# Substitutions in a nanobody designed against FlbT

The target is the flagellar biosynthesis repressor FlbT from Pseudomonadota.

Target sequence: MGMGGGLKITLRAGERIFVNGGVLKVDRKVSIELMNDVIFLLEQHVMKPEETTTPLRQLYFMVQMMLMDPALHMKARTMAKESVANLLASVSDGRILQGLMEVSGLLDTDRPFEALKKVRMLLPLEASSAKTHEPSKEVA

Starting nanobody, numbered sequentially along the chain: QLQLVESGGGLVQAGGSMRLSCAASGSIKADTVGWHRQAPGKQRELVAAIFGKITLYDDSVKGRFTISRDNTKNTVYLQMNSLKVEDTAVYYCARSTTEDLFGKYWGQGTQVTVSS

The two are predicted to dock like this:
Amino acid sequence: MGMGGGLKITLRAGERIFVNGGVLKVDRKVSIELMNDVIFLLEQHVMKPEETTTPLRQLYFMVQMMLMDPALHMKARTMAKESVANLLASVSDGRILQGLMEVSGLLDTDRPFEALKKVRMLLPLEASSAKTHEPSKEVA
Amino acid sequence: QLQLVESGGGLVQAGGSMRLSCAASGSIKADTVGWHRQAPGKQRELVAAIFGKITLYDDSVKGRFTISRDNTKNTVYLQMNSLKVEDTAVYYCARSTTEDLFGKYWGQGTQVTVSS
């Protein structure tokens, strides 16, 4: 057990955060600390429908739906597992393959928040094909 | 704010076809729009959804139903072919938008009844 407080997040004026089904908006720059384990999603990590232009981005959106819409949880999980299976059969990059096997296990044990974070880490690897890719800033 | 109005439901014989429409009062281009259905005594379930250029279907309707979107008319369609009695339900159009961090907005529903 390492030394650690809760997770600290700095939000800019007008920025929003999803926490356990609630949406918070701040009217000024603030720092908040998550004092226990919660499901959260920063506004900058929300995938928009028009951004689902690759198979990994489509997987991200399906897992995001598991978190954000309880009525869709089971169907989104089924679709995400099918997407992972198809990707495992077609992708040759070993780092992406390894990450996808982890995502598969997380979906099988119904851990979509952890699955979403893992998929987000794979997105830059997909984008590193023939074009320059700027690193994403990470905020947990 | 944004209103959704379903139309096109009714009574149809098994094996028949029907097209549902969901007209929105504003742009749905950046939304996830879906059709859900609720049969008597059951929970509402997703039938089909469209986001970006991607369509998703429940396994029970794959190959029989087609979801499509016309952004110039702000309308989403559900073409239902080879209808079965078990497709009988109230069909709801729903949208969610990332601008409201997935706030969900529902239409009033349209009844689809498939007779044998």

All structures and binding effects described here are computed predictions, not measurements.

## Trial 1: A30L+F102T

The A30L+F102T variant is predicted to bind worse than the starting nanobody, which remains the parent sequence. Binder F102, in CDR3, rests against target V46, Q64 and M68, while A30 in CDR1 only grazes the target. The variant cannot be placed reliably. A small, polar threonine may cover the mostly hydrophobic patch poorly, but either substitution could be responsible.

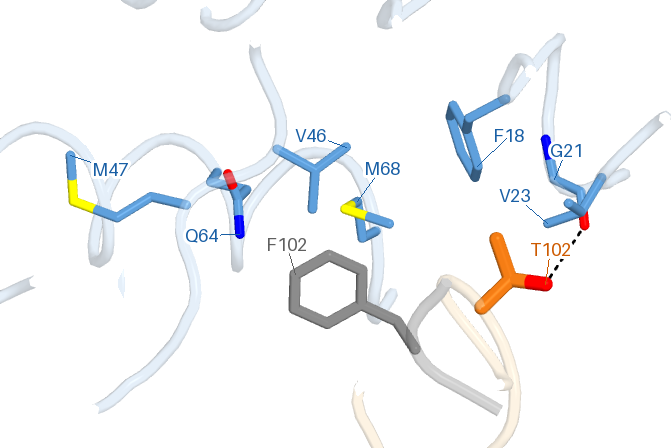
F102T is shown near target V46, Q64 and M68, with the old side chain gray, the new one orange and target residues blue. These views use one predicted model apiece and draw its polar contacts as dashes; only those that persist from model to model count as bonds in the text.

## Trial 2: F51Y+I54Y

With F51Y+I54Y, predicted affinity falls below that of the parent sequence. In CDR2, F51 lies against target P49 and F61, and I54 meets target Q58. No dependable binding geometry emerges for the variant, so a buried hydroxyl at 51 and crowding at 54 are only possible explanations.

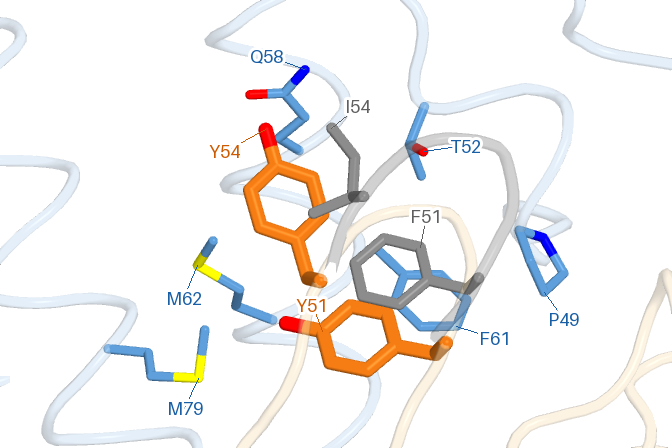
F51Y+I54Y is shown with target P49, Q58 and F61.

## Trial 3: F51M+L101E

The binder is changed by F51M+L101E, and modelled binding is impaired. Methionine removes the ring facing target F61, while glutamate puts a charge where CDR3 leucine contacts target R16 and V23. Either could weaken nonpolar packing, although the variant's placement is too uncertain to tell.

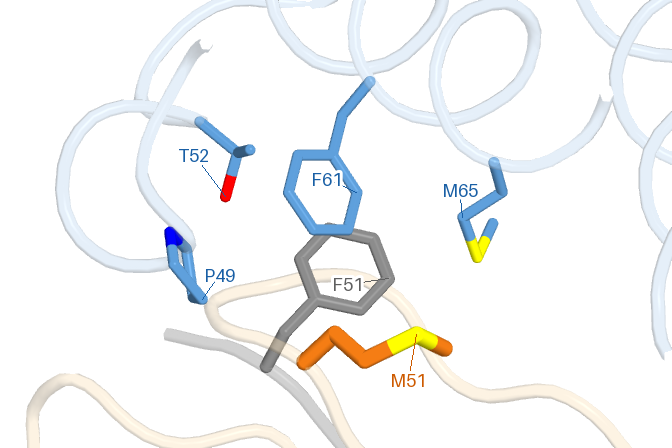
F51M is shown with target P49, F61 and M65.

## Trial 4: F51W+E99L

F51W+E99L leaves the nanobody a stronger predicted binder. W51 keeps the contacts with target P49 and F61 and also reaches M65 and L72, a hydrophobic surface that plausibly suits the larger ring. In CDR3, E99 gives up a salt bridge to target K48 and a backbone hydrogen bond to R16, and leucine only brushes target V46 and M68.

The binder also shifts: its I54 gains target T52 and F61, while its F102 loses target V46 and Q64. Neither substitution can be credited alone, and both enter the parent sequence.

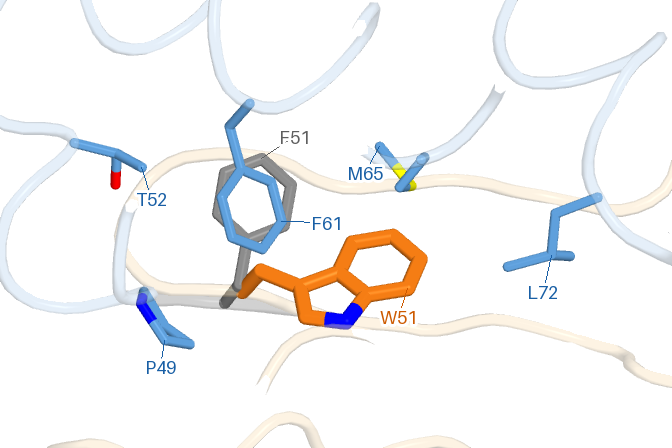
F51W is shown with target P49, F61, M65 and L72.

## Trial 5: S96K+T97E

S96K+T97E is predicted to be an improvement. Neither original CDR3 residue holds a steady target contact, and nor does K96, but E97 forms a salt bridge with target R16. This charge pair may explain the gain, even though binder D58 loses its bridge to target K75. Both substitutions are carried forward.

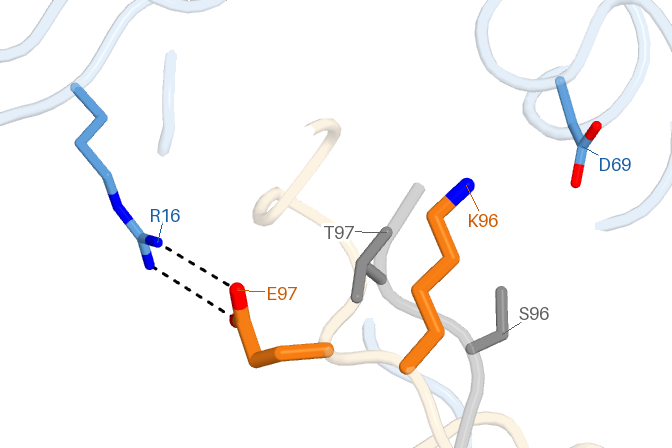
S96K+T97E is shown with target R16 and D69.

## Trial 6: A30M+Y57P

The A30M+Y57P form is expected to perform on a par with the parent sequence, which is kept. Binder A30 skims target P49 and E50, and Y57 in CDR2 skims target K75. Neither replacement makes a lasting contact, so there seems to be little to lose.

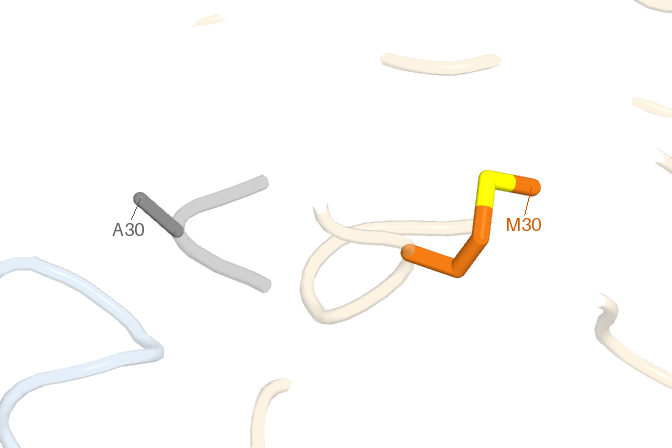
A30M is shown with the old binder laid onto the new pose and no target residue close enough to draw.

## Trial 7: K29I+T98V

The K29I+T98V variant is predicted to bind about equally well and is not adopted. In CDR1, isoleucine loosens the contact that K29 makes with target E50. In CDR3, valine resembles threonine in shape and keeps its contact with target V46. The two changes may be neutral, or they may offset each other.

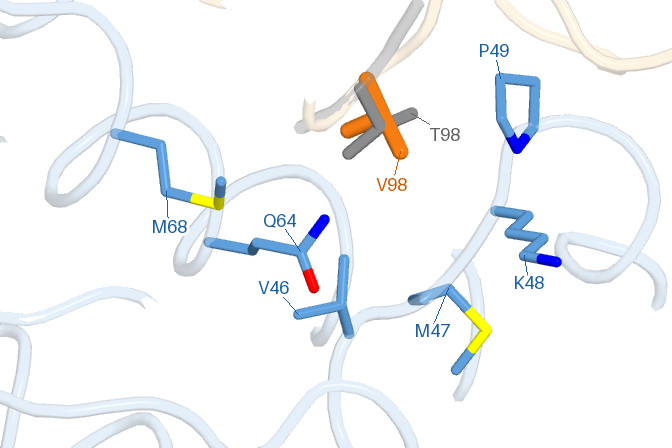
T98V is shown with target V46, P49 and M68.

## Trial 8: A30Y+T98F

With A30Y+T98F, computed affinity is diminished relative to the parent sequence. Binder Y30 meets target E50, and F98 extends beyond target V46 to F61 and Q64, while binder L101 loses target G22. The contacts do not readily explain the decline, since both rings add to the interface.

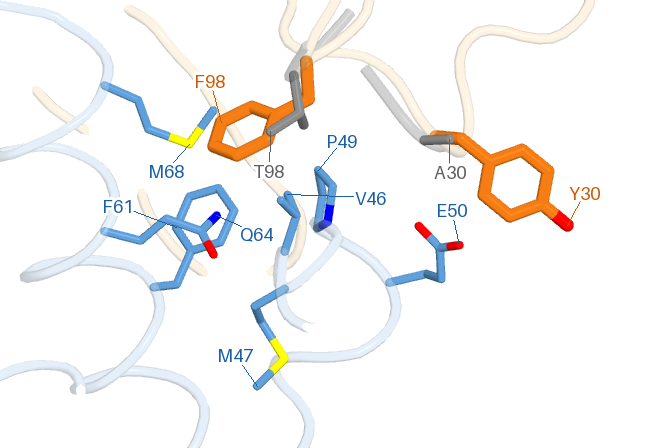
A30Y+T98F is shown with target V46, E50, F61 and Q64.

## Trial 9: K29S+L99A

The binder is changed by K29S+L99A, and predicted binding suffers. In the current parent sequence, L99 nestles among target R16, V23, E43 and V46. Alanine makes only a backbone hydrogen bond to R16, and S29 loses touch with target E50.

The binder shifts, gaining salt bridges through its D58 and D100 but losing the E97 bridge and the packing of L101. The result suggests that leucine's bulk at 99 helps to seat CDR3, though K29S may contribute.

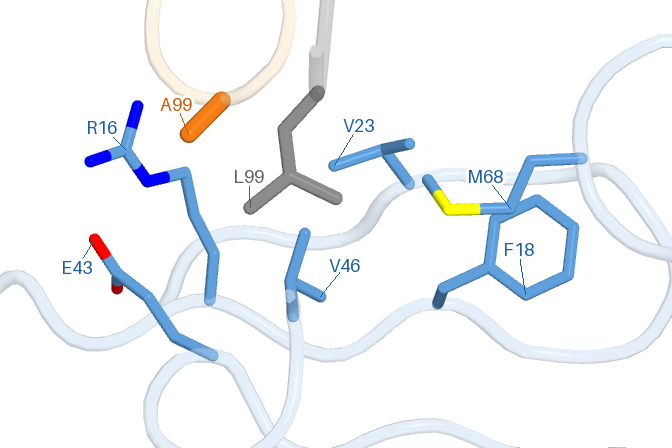
L99A is shown with target R16, V23, E43 and V46.

## Trial 10: D31E+Y57D

D31E+Y57D leaves the nanobody an equally good binder in the prediction, and the parent sequence stands. Position 31 in CDR1 stays at the fringe of target P49. Binder D57 could in principle pair with target K75, but it makes only the same glancing contact as tyrosine.

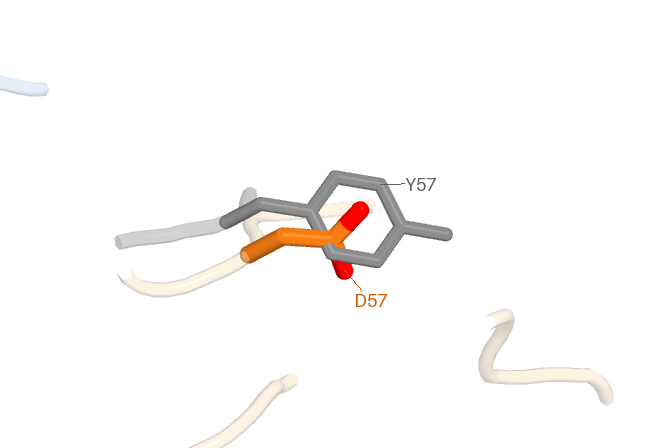
Y57D is shown with no target residue near enough to draw.

## Trial 11: T98I+L99F

T98I+L99F is predicted to be a wash and is not carried forward. Both residues keep the earlier contacts, with I98 adding target F61 and F99 adding target M68. This surface appears to accept somewhat larger hydrophobic side chains without rewarding them.

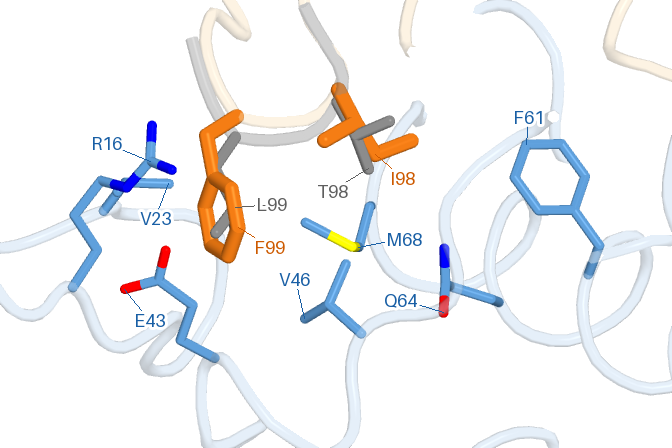
T98I+L99F is shown with target R16, V46, F61 and M68.

## Trial 12: I54H+T98H

The I54H+T98H form is expected to perform far worse than the parent sequence. Binder I54 sits among target T52, Q58, F61 and M62, and T98 touches target V46. Polar imidazole rings may fit these largely nonpolar sites badly, but the variant yields no trustworthy complex in which to check.

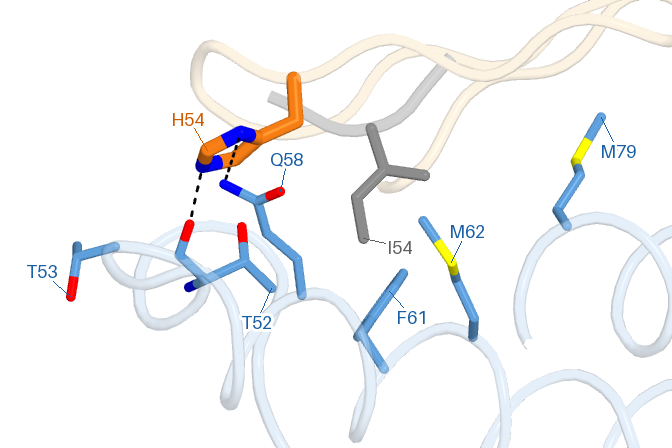
I54H is shown with target T52, Q58, F61 and M62.

## Trial 13: K53G+L101P

The K53G+L101P variant is predicted to bind worse. Glycine removes a CDR2 side chain at the edge of target T52 and Q58. Proline at 101 keeps target V23 but loses G22, and may restrict the CDR3 backbone. Elsewhere, binder W51 trades target L72 for M79 and I54 loses target F61, so the cost may be spread across both loops.

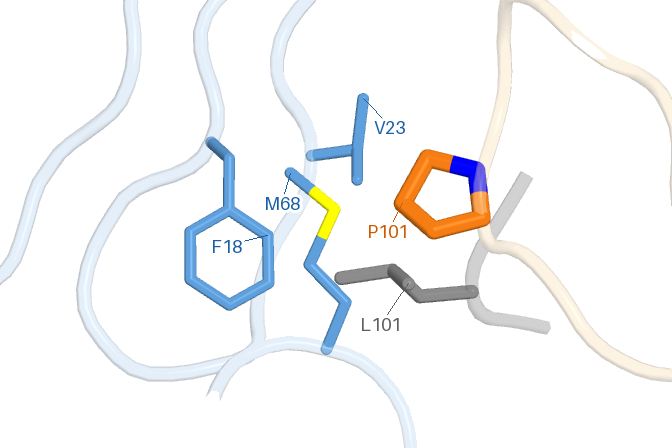
L101P is shown with target F18, V23 and M68, with the old binder laid onto the new pose.

## Trial 14: A30K+L101V

With A30K+L101V, predicted affinity is retained, and the parent sequence is unchanged. Binder K30 lies against target E50. Like proline, V101 keeps target V23 and loses G22, which suggests that this lost contact alone does not account for the previous result.

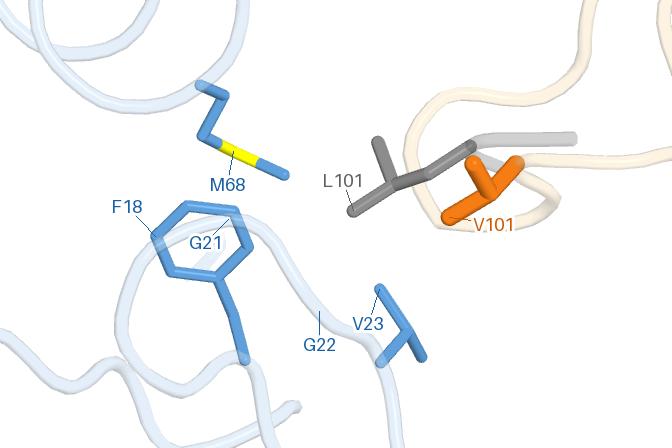
L101V is shown with target F18, G22 and V23.

## Trial 15: K53G+T98V

The binder is changed by K53G+T98V, and modelled binding is enhanced. G53 forms a backbone hydrogen bond to target T52, perhaps because glycine lets CDR2 approach more closely. V98 replaces a hydroxyl with a methyl group and contacts nonpolar target P49, F61 and M68 as well as V46. Binder T32 gains target F61, while W51 loses target P49.

Each substitution has appeared with another partner without these new contacts or a net gain, so the benefit seems to depend on context. Both join the parent sequence.

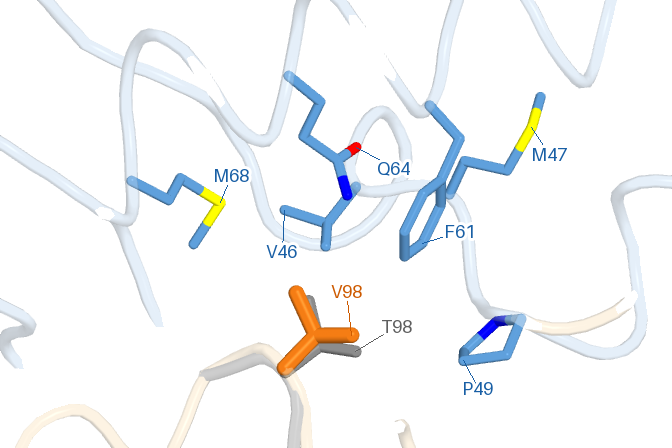
T98V is shown with target V46, P49, F61 and M68.

## Trial 16: K29Y+T32Y

K29Y+T32Y leaves the nanobody a far weaker predicted binder. In CDR1, Y29 settles against target E50, but Y32 loses threonine's contact with target F61. Binder Y57 also loses a backbone hydrogen bond to target K75, and V98 and L101 part from target V46 and F18, respectively. One reading is that tyrosine is too large at 32 and disturbs the neighbouring loops.

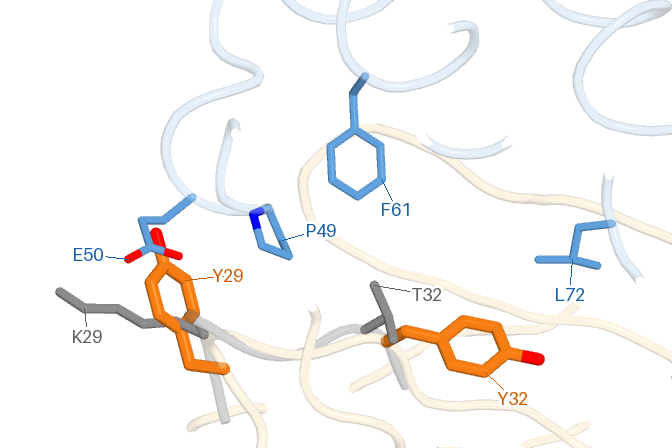
K29Y+T32Y is shown with target P49, E50, F61 and L72.

## Trial 17: W51F+L99E

W51F+L99E is predicted to be a major setback. It restores two starting residues, and the variant has no reliable position on the target. The smaller ring presumably falls short of target M65 and L72, while glutamate would bring a negative charge beside target E43 and nonpolar V23 and V46. This supports the pair adopted in trial 4 without separating their effects.

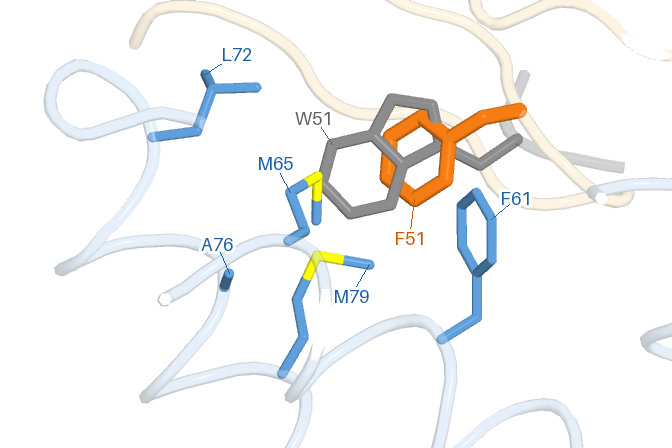
W51F is shown with target F61, M65 and L72.

## Trial 18: G52Y+L99Y

The G52Y+L99Y form is expected to perform far worse than the parent sequence. Its binding geometry is unresolved. Binder G52, in CDR2, lies near target P49 and T52, where a ring may not fit. Phenylalanine is tolerated at 99 in trial 11, so the added hydroxyl or the loss of glycine is a likelier cause than the ring at 99.

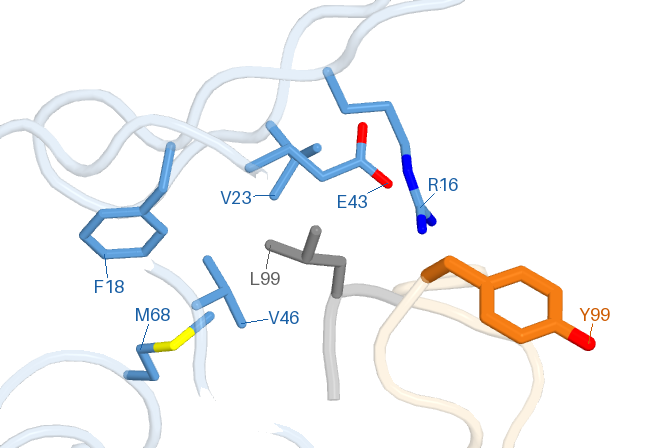
L99Y is shown with target R16, V23, E43 and V46, with the variant laid onto the earlier design's pose.

## What FlbT wants from a binder

The best design carries F51W+K53G+S96K+T97E+T98V+E99L. It has a confidently modelled interface and is predicted to bind far better than the starting nanobody.

Final sequence: QLQLVESGGGLVQAGGSMRLSCAASGSIKADTVGWHRQAPGKQRELVAAIWGGITLYDDSVKGRFTISRDNTKNTVYLQMNSLKVEDTAVYYCARKEVLDLFGKYWGQGTQVTVSS

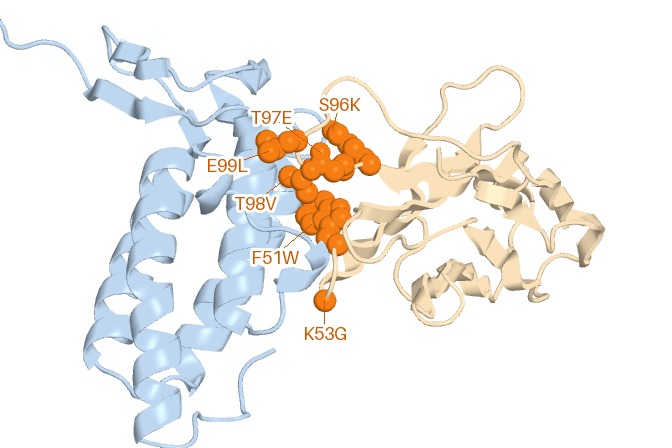
The final complex is shown with the target pale blue, the binder pale orange and the side chains that differ from the start as orange spheres.

The predictions favor hydrophobic coverage by two loops. In CDR2, a large aromatic W51 covers target helix residues F61, M65 and L72, with aliphatic I54 against target Q58, F61 and M62, and L56 against target K75 and M79. In CDR3, a compact V98 meets target V46, P49, F61 and M68. A larger nonpolar residue at 99, leucine or phenylalanine, spans target R16, V23, E43, V46 and M68, and leucine or valine at 101 covers target V23.

Around this core, the models favor a small T32 beside target F61, an acidic E97 opposite target R16, and glycine at 53 for a backbone hydrogen bond to target T52. Target K75 is held by a salt bridge from framework D59 and a backbone hydrogen bond from Y57.

Because the substitutions come in pairs, warnings about single residues are inferences. The predictions disfavor variants with histidine at 54 and 98, glutamate at 99 or 101, alanine at 99, proline at 101, phenylalanine at 98, or tyrosine at 32, 51, 52, 54 or 99. They favor side chains that match each nonpolar patch in size over those that simply add bulk.